Designing an antibody against a Protofrankia mRNA interferase

The target is an mRNA interferase from Protofrankia. The site spans strands, loops and a short helical stretch, where exposed aspartates and many arginines surround a patch of leucine and proline.

Target sequence: MTPGEVLLVDLDPVAGNEQGGLRPVVVISNTGYDQLVAGRLLVVCPITSRDRALAHHVPVTRAPTHRLNRPSWVMCEQPRTISSRRVSRRLGTLAPTDIDQVAVVVRRLLHHE

Starting antibody variable domains: VH: EVQLVESGGGLVQPKGSLKLSCAASGFTFSTFGMNWVRQAPGKGLEWVARIRSKANNYVTYYADSVKDRFTISRDDSQSMLYLQMNNLKTEDTAMYYCVRGSLEYWGQGTSVTVSS VL: DIQMTQSPASLSASVGETVTITCRASGNVDEDLAWFQQKQGKSPQLLVYNAGFLLDGVPSRFSGSGSGTQYSLKINSLQPEDFGSYYCQHQDGNLFTFGGGTKLEIK

Predicted starting complex, target first:
């Protein structure tokens, strides 16, 4: 899986103190990492349909390359590693400009100002 | 393709016992939580029980209506889900569905009738 | 414990009409809400997850919306295959709760 792929994943929560259920996510791990772990692990950011007007929430451009069917935002502050076996379905790929913007925002959050 | 095939339903008398099975294929069974959901004739859907994945120590959860009477279990080596139903009541009469994860894949169901 | 109240319990409509089914939660479910369709004699099928995202293969005439405690499923331009029962569902960690259902019948 490559950066910008949109996935539906099934999170398996611990008793009431972790978020569970079906969640759309975008892959942010690069192809080098994907090869290193033989596709077994993915680093992803969750996608929300709620506009919270936060600078680190990247709006998703509507595009024929993905099937997010309502206004959506990538929550770049919440990267997480998941097993690729938790992938329920593939929903396509973000527009290239959105992939680039997500990468910019994630890098910025990892460097303090 | 994901497949869930339930079996073991049938007619049973009140206070009797029955064990349902669900054969899973097309996915890595051991990484998903699994559920039983039931539907009484002409009624709505009722979640019955959940068993977590191996990574989460197979922790189990039950609806209040079935606690202490039903036991959910799994065998990851055979990709099987089970529901042991004891002390059955007429209100347990329902179609029982094997359901993966956060309820995104459903079997076809197996029918249980509890009647004298 | 979160309870889901679905309305109406039954609804008659004609092909081509637009209908709305509502689901009210007893507390904030923060968009952790799904919609299921069950055609007569069939297993339930997931339509909508996370309040408004359609599962792959679900027609675009379906739409989910809402936030907090109030949610709805809208079906535009009803087709013959849309008649059946609809259920909202909330997942609270490892516990699952269904609404009482809405039976959508042809007028």
């Amino acid at each position: 899986m490559t950066p910008g792929e949109v996935l539906l994943v099934d999170l398996d929560p611990v008793a009431g103190n972790e978020q569970g259920g079906l969640r759309p996510v975008v892959v942010i791990s690069n192809t080098g990492y994907d090869q290193l772990v033989a596709g077994r692990l993915l680093v992803v950011c969750p996608i929300t349909s709620r506009d919270r007007a936060l600078a680190h929430h990247v709006p998703v451009t509507r595009a024929p390359t993905h099937r997010l069917n309502r206004p959506s935002w990538v929550m770049c502050e919440q990267p997480r590693t998941i097993s690729s076996r938790r992938v329920s379905r593939r929903l396509g790929t973000l527009a290239p400009t959105d992939i680039d913007q997500v990468a910019v925002v994630v890098r910025r959050l990892l460097h303090h100002e | 393709e994901v497949q869930l095939v339930e079996s073991g339903g049938g007619l049973v008398q009140p206070k009797g016992s029955l064990k349902l099975s669900c054969a899973a294929s097309g996915f890595t069974f051991s990484t998903f939580g699994m559920n039983w959901v039931r539907q009484a004739p002409g009624k709505g859907l009722e979640w019955v029980a959940r068993i977590r994945s191996k990574a989460n120590n197979y922790v189990t959860y039950y609806a209040d209506s079935v606690k202490d009477r039903f036991t959910i279990s799994r065998d990851d080596s055979q990709s099987m889900l089970y529901l042991q139903m004891n002390n059955l009541k007429t209100e347990d009469t329902a179609m029982y569905y094997c359901v993966r994860g956060s309820l995104e894949y459903w079997g076809q169901g197996t029918s249980v009738t509890v009647s004298s | 414990d979160i309870q889901m109240t679905q309305s109406p319990a039954s609804l008659s409509a004609s092909v081509g009409e637009t209908v709305t089914i509502t689901c009210r939660a007893s507390g904030n479910v923060d968009e952790d809400l799904a919609w299921f369709q069950q055609k007569q004699g069939k297993s339930p099928q997931l339509l909508v997850y996370n309040a408004g995202f359609l599962l792959d293969g679900v027609p675009s005439r379906f739409s989910g919306s809402g936030s907090g405690t109030q949610y709805s499923l809208k079906i535009n331009s009803l087709q013959p295959e849309d008649f059946g029962s609809y259920y909202c569902q909330h997942q609270d960690g490892n516990l699952f709760t269904f609404g009482g259902g809405t039976k959508l019948e042809i007028k």

All structures and binding effects described here come from computation, and none has been tested by experiment. Residues are numbered sequentially along each chain, not by an antibody numbering scheme. Each variant is made from, and compared with, the best design so far.

1. Q: Heavy-chain Thr31 rests against target Arg85. What does mutating Thr31 to Ser do? A: Predicted binding is essentially unchanged, and the starting design stays. Serine still meets Arg85, which suggests that threonine's extra methyl group adds little here.

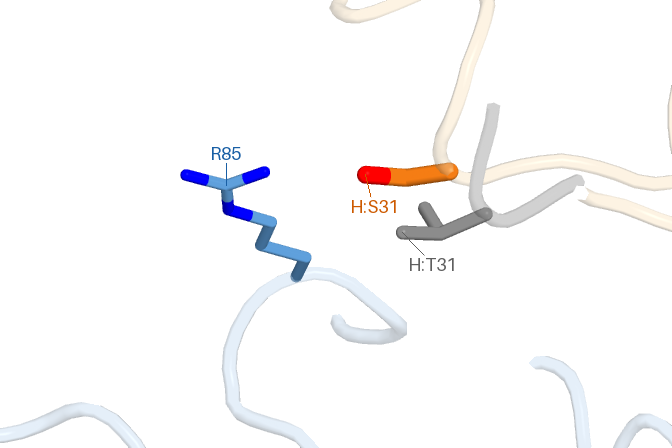
Heavy-chain Thr31 to Ser, with the old side chain in gray, the new one in orange and target Arg85 in blue. In every panel, a dashed line is a polar contact in that particular model; the discussion ignores those that don't recur across predictions.

2. Q: Heavy-chain Asn56 hydrogen-bonds to target Asp12, while heavy-chain Glu104 touches target Leu22 and lies near the like charge of Asp10. How do Asn56 to Tyr and Glu104 to Asp fare together? A: Predicted affinity stays about level, so neither is kept. The tyrosine bonds to target Arg86 instead, and the aspartate adds a bond to target Ser88 but remains near Asp10. The pair seems to trade contacts without relieving that repulsion.

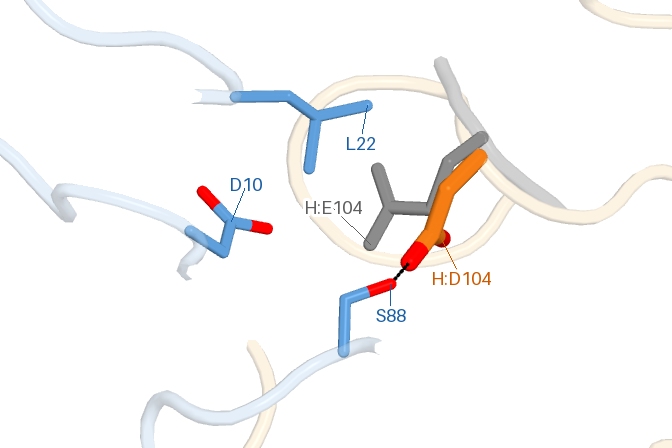
Heavy-chain Glu104 to Asp, with target Asp10, Leu22 and Ser88.

3. Q: Light-chain Phe53, in CDR-L2, sits among target Pro24, Ser49, Leu68 and Arg70. What comes of adding a hydroxyl, with Phe53 to Tyr? A: The calculation shows no clear preference, and phenylalanine stays. Tyrosine hydrogen-bonds to target Ser72 and the backbone of Thr48 and Ser49. However, light-chain Asp30 loses its salt bridge to target Arg50, perhaps offsetting those gains.

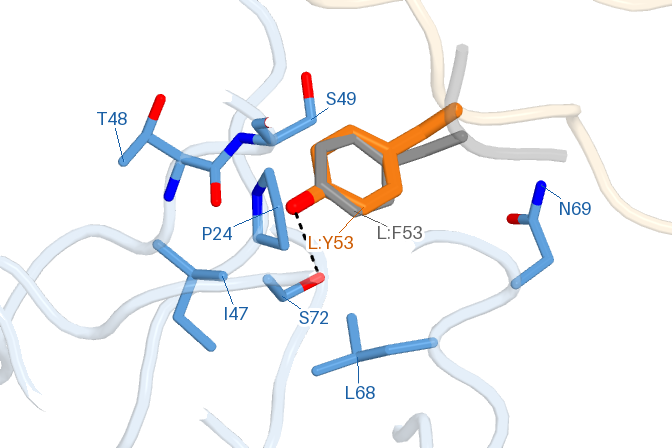
Light-chain Phe53 to Tyr, with target Pro24, Thr48, Ser49, Leu68 and Ser72.

4. Q: Heavy-chain Asn56 bonds to target Asp12, and light-chain Asp56 forms a salt bridge with target Arg67. What if heavy-chain Asn56 to Tyr is combined with light-chain Asp56 to Lys? A: Predicted binding is greatly reduced, and both are dropped. The complex cannot be modeled reliably. Since the tyrosine is tolerated in variant 2, suspicion falls on placing a positive lysine opposite an arginine, though that mutation is not tested alone.

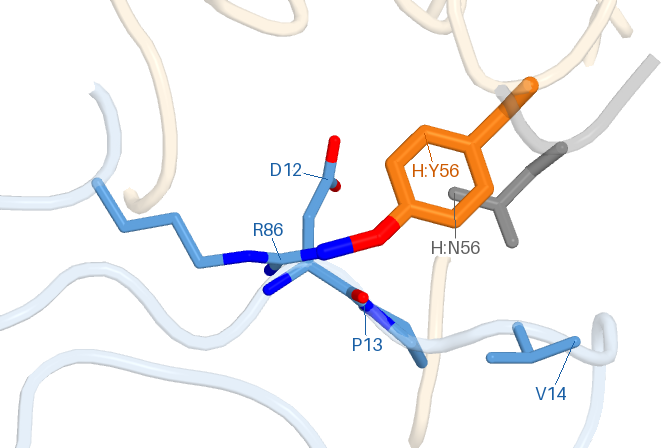
Heavy-chain Asn56 to Tyr, with target Asp12, Pro13, Val14 and Arg86.

5. Q: Heavy-chain Phe32 contacts target Asp10 and Arg85, and the light-chain framework residue Tyr49 covers target Leu8, Leu22 and Pro24. What follows from Phe32 to Arg plus Tyr49 to Met? A: The pair is strongly disfavored by the calculation and set aside. With no dependable structure, the cause is uncertain. Both mutations remove an aromatic ring from the interface, and the new arginine may also repel target Arg85.

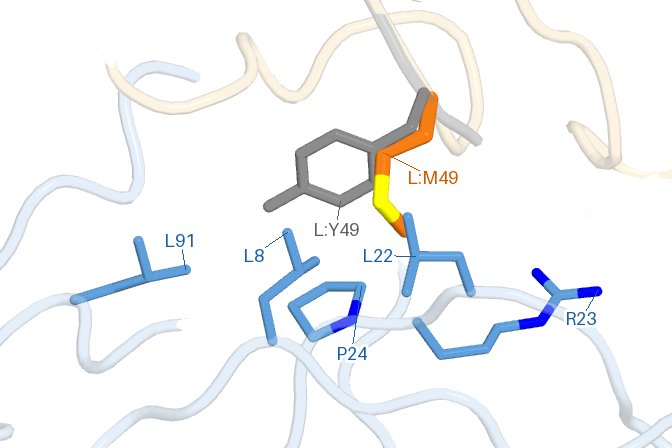
Light-chain Tyr49 to Met, with target Leu8, Leu22, Pro24 and Leu91.

6. Q: In CDR-H2, heavy-chain Arg50 forms a salt bridge with target Asp12, which heavy-chain Ser53 only grazes. What is the effect of Arg50 to Lys with Ser53 to Asn? A: Predicted affinity increases, and both are carried forward. Lysine preserves the salt bridge, and asparagine reaches target Pro13. Heavy-chain Arg52 and Asn56 give up their bonds to Asp12, while heavy-chain Glu104 gains a hydrogen bond to target Ser88 and a salt bridge to Arg89. The added packing and charge pairing may explain the gain, but neither mutation can be credited separately.

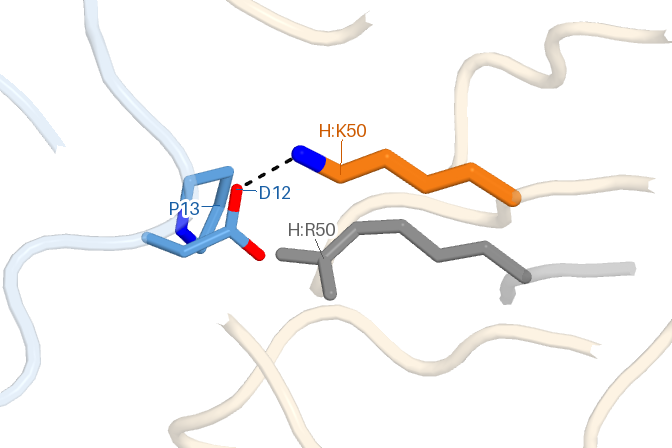
Heavy-chain Arg50 to Lys, with target Asp12 and Pro13.

7. Q: Heavy-chain Gly33 makes only glancing contact with target Asp12 and Pro13, as light-chain Gly52 does with target Asn69 and Arg70. What about Gly33 to Glu together with Gly52 to Val? A: They are predicted to weaken binding sharply, so the glycines remain. No trustworthy model of the complex emerges. Glutamate could repel Asp12, and either side chain could crowd the interface or strain a backbone shape that suits glycine.

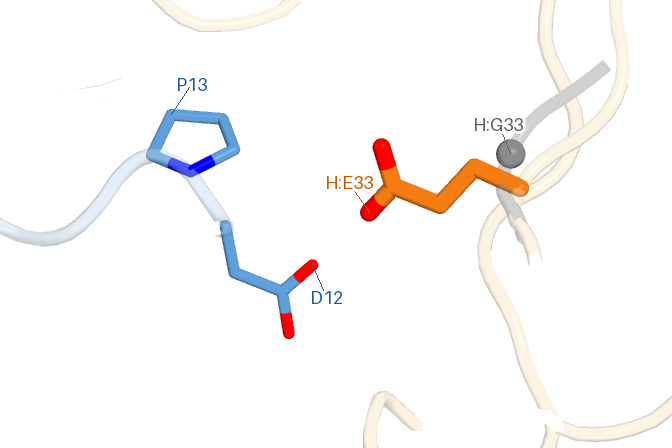
Heavy-chain Gly33 to Glu, with target Asp12 and Pro13.

8. Q: Heavy-chain Glu104 now engages target Leu22, Ser88 and Arg89, while light-chain Tyr49 lies over target Leu8, Leu22 and Pro24. How do the larger side chains of Glu104 to Tyr and Tyr49 to Trp perform? A: Predicted affinity decreases steeply, and neither is retained. The modeled arrangement is too uncertain to read. Tyrosine cannot keep the salt bridge to Arg89, and tryptophan may be too bulky for the nonpolar patch, so either could be responsible.

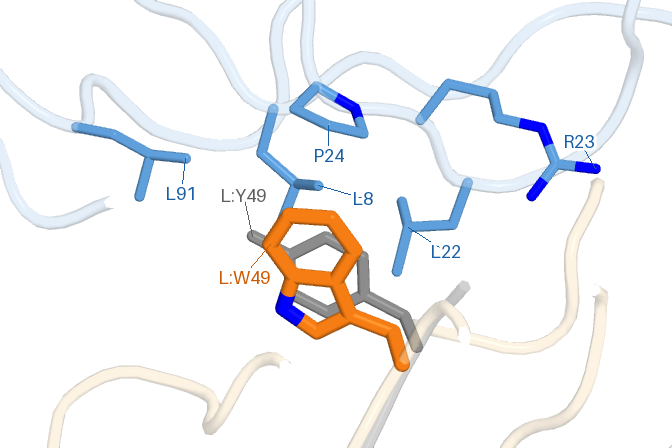
Light-chain Tyr49 to Trp, with target Leu8, Leu22, Pro24 and Leu91.

9. Q: Light-chain Asn50 skims target Leu22, Arg23, Pro24 and Ser49, and light-chain Phe53 contacts target Pro24, Ser49, Leu68 and Arg70. What happens with Asn50 to Tyr and Phe53 to Met? A: Predicted binding is reduced, and the pair is discarded. Tyrosine meets target Arg23 and Thr48, while methionine shifts toward target Ile47 and Thr48, leaving Leu68 and Arg70. That loss may contribute, as may the loss of heavy-chain packing against target Pro13.

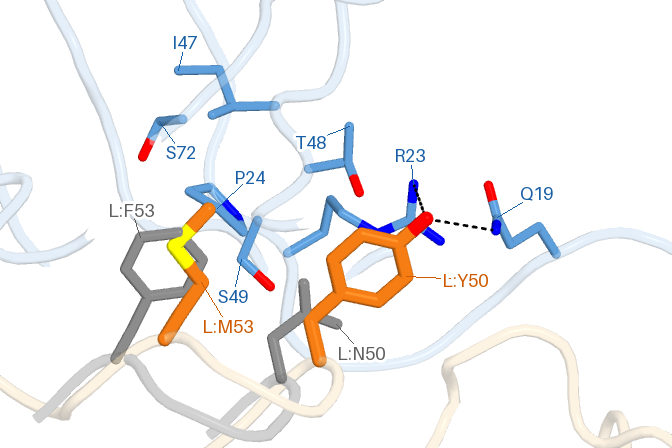
Light-chain Asn50 to Tyr and Phe53 to Met, with target Arg23, Pro24, Ile47, Thr48 and Ser49.

10. Q: Heavy-chain Thr28 leans on target Arg85, and light-chain Tyr49 spans target Leu8, Leu22 and Pro24. Where do Thr28 to Trp and Tyr49 to Leu lead? A: This variant is disfavored by the calculation and is not kept. Tryptophan still touches Arg85, but leucine no longer reaches Pro24, and heavy-chain packing on target Pro13 is lost. Leucine may cover the patch less fully than a flat ring, although the tryptophan could share the blame.

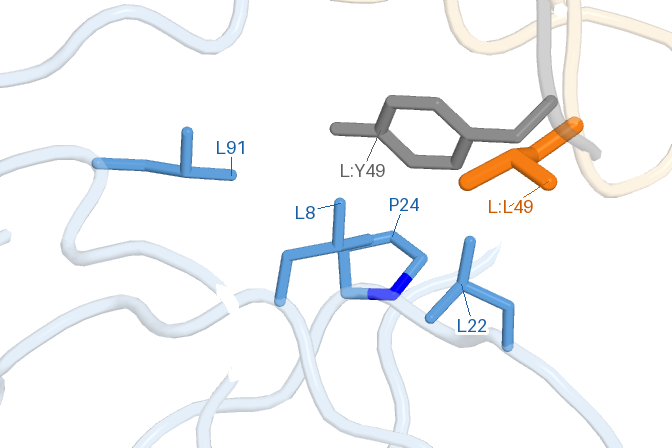
Light-chain Tyr49 to Leu, with target Leu8, Leu22, Pro24 and Leu91.

11. Q: With heavy-chain Thr28 against target Arg85, and light-chain Phe53 against target Pro24, Ser49, Leu68 and Arg70, what do Thr28 to Ser and Phe53 to Tyr do? A: Together they are predicted to strengthen binding, and both enter the best design so far. Serine keeps the Arg85 contact, and tyrosine retains most of the ring's packing while bonding to target Ser72. That bond also forms in variant 3 without a net benefit, so the gain may depend on the serine or on the mutations from variant 6.

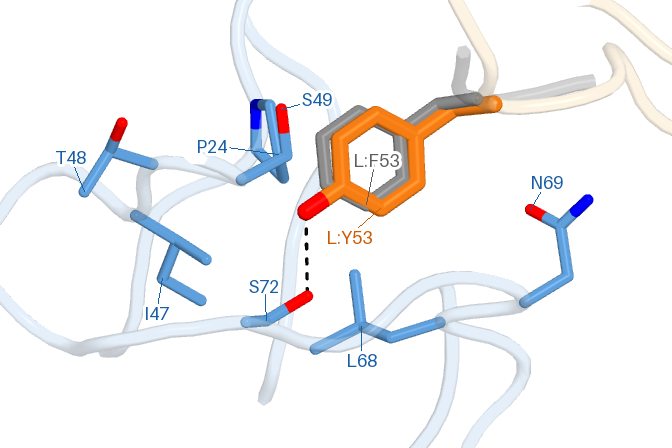
Light-chain Phe53 to Tyr, with target Pro24, Ser49, Leu68 and Ser72.

12. Q: Heavy-chain Ser102, in CDR-H3, holds target Asp10 through backbone and side-chain hydrogen bonds and touches Gly21. Heavy-chain Gly33 just brushes target Asp12 and Pro13. What results from Gly33 to Glu with Ser102 to Gly? A: Predicted affinity decreases, and both are left behind. The glutamate lands near target Asp10 and Asp12, the new glycine keeps only the backbone bond, and heavy-chain Lys50 loses its salt bridge. Repulsion and lost polar contacts are both plausible causes.

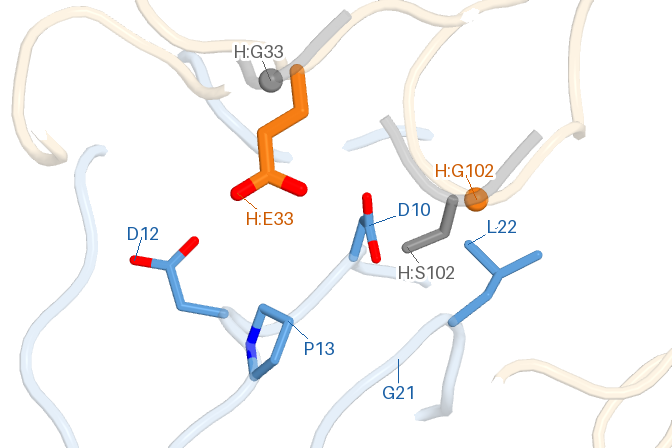
Heavy-chain Gly33 to Glu and Ser102 to Gly, with target Asp10, Asp12, Pro13 and Gly21.

13. Q: Light-chain Asn94, in CDR-L3, has marginal contact with target Asp12 and Pro13. How does Asn94 to Asp fare? A: Predicted binding is improved, and the mutation is kept. The local contacts do not explain this, since the aspartate sits near the like charge of Asp12. Elsewhere, heavy-chain Asn56 meets target Pro13, heavy-chain Tyr105 bonds to target Ser88, and light-chain Asp56 touches target Arg89, so a small resettling of the interface may be responsible.

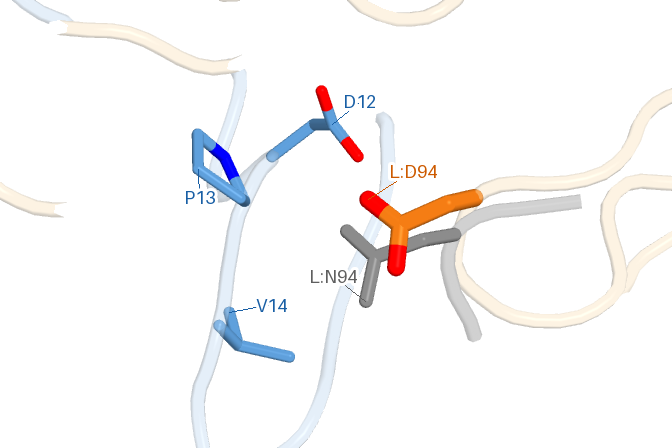
Light-chain Asn94 to Asp, with target Asp12, Pro13 and Val14.

14. Q: Light-chain Tyr53 now lies among target Pro24, Ser49, Leu68 and Arg70 and bonds to Ser72. What does Tyr53 to Val do? A: The calculation strongly disfavors it, and tyrosine stays. The antibody can no longer be placed with confidence. Short, branched valine has neither the reach nor the hydroxyl, which suggests that the aromatic side chain anchors this part of the interface.

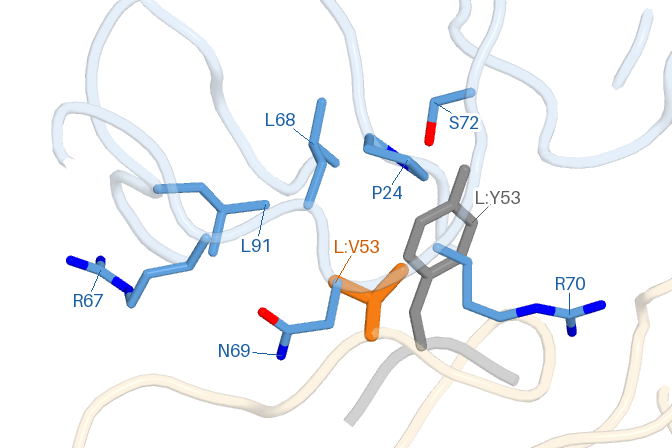
Light-chain Tyr53 to Val, with target Pro24, Leu68, Arg70 and Ser72.

15. Q: Heavy-chain Tyr105, in CDR-H3, hydrogen-bonds to target Ser88. What is the effect of Tyr105 to Trp? A: Predicted binding is about the same, so tyrosine remains. Tryptophan loses the bond and scarcely reaches target Ser88 and Arg89, implying that this contact contributes little.

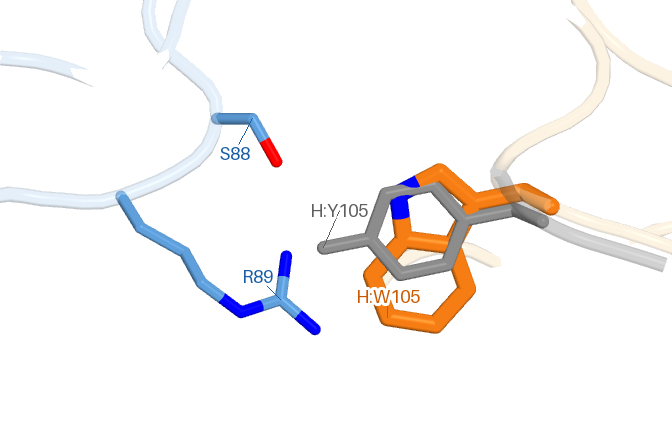
Heavy-chain Tyr105 to Trp, with target Ser88 and Arg89.

16. Q: Heavy-chain Ser28, in CDR-H1, rests against target Arg85. What comes of Ser28 to Asn? A: The mutation is predicted to weaken binding, and serine is retained. Asparagine touches the same arginine, so the contacts offer no explanation.

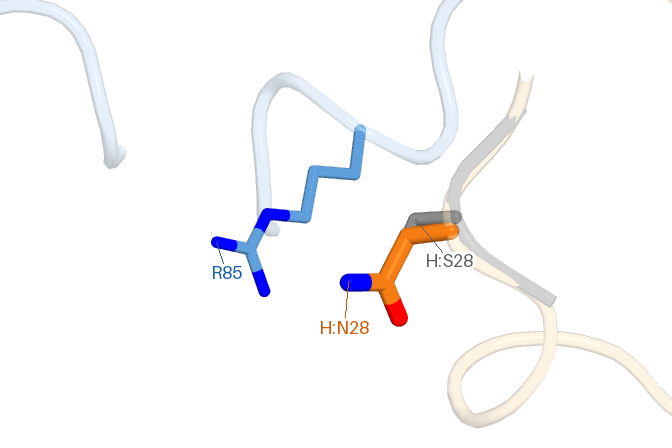
Heavy-chain Ser28 to Asn, with target Arg85.

The best design overall is variant 13. It carries heavy-chain Thr28 to Ser, Arg50 to Lys and Ser53 to Asn, with light-chain Phe53 to Tyr and Asn94 to Asp. Its predicted binding is greatly improved over the start, and its interface is modeled with moderate confidence.

Final sequence: VH: EVQLVESGGGLVQPKGSLKLSCAASGFSFSTFGMNWVRQAPGKGLEWVAKIRNKANNYVTYYADSVKDRFTISRDDSQSMLYLQMNNLKTEDTAMYYCVRGSLEYWGQGTSVTVSS VL: DIQMTQSPASLSASVGETVTITCRASGNVDEDLAWFQQKQGKSPQLLVYNAGYLLDGVPSRFSGSGSGTQYSLKINSLQPEDFGSYYCQHQDGDLFTFGGGTKLEIK

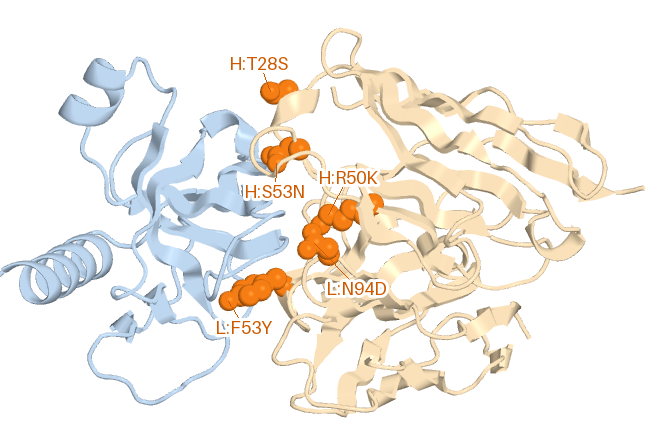
The final complex, with the target in pale blue, the antibody in pale orange and the side chains that differ from the start as orange spheres.

Against this target, the predictions favor aromatic cover for the leucine and proline patch. Light-chain position 53 suits tyrosine or phenylalanine against target Pro24 and Leu68, whereas valine is strongly disfavored. Light-chain Tyr49 covers target Leu8 and Pro24, and every variant replacing it fares worse, though each carries a second mutation.

Around that patch, the favored models mostly pair opposite charges: light-chain Asp32 with target Arg23, light-chain Asp56 with target Arg67, heavy-chain Glu104 with target Arg89, and heavy-chain Lys50 with target Asp12. Small polar residues complete the fit, with heavy-chain Ser102 on target Asp10, heavy-chain Asn53 on target Pro13, and heavy-chain Ser28, preferred over asparagine, on target Arg85.

Paired mutations suggest avoiding a positive charge at light-chain position 56, glutamate at heavy-chain position 33, and added bulk at light-chain Gly52. Charge is best judged position by position, however, since the predictions favor aspartate at light-chain position 94 even beside target Asp12.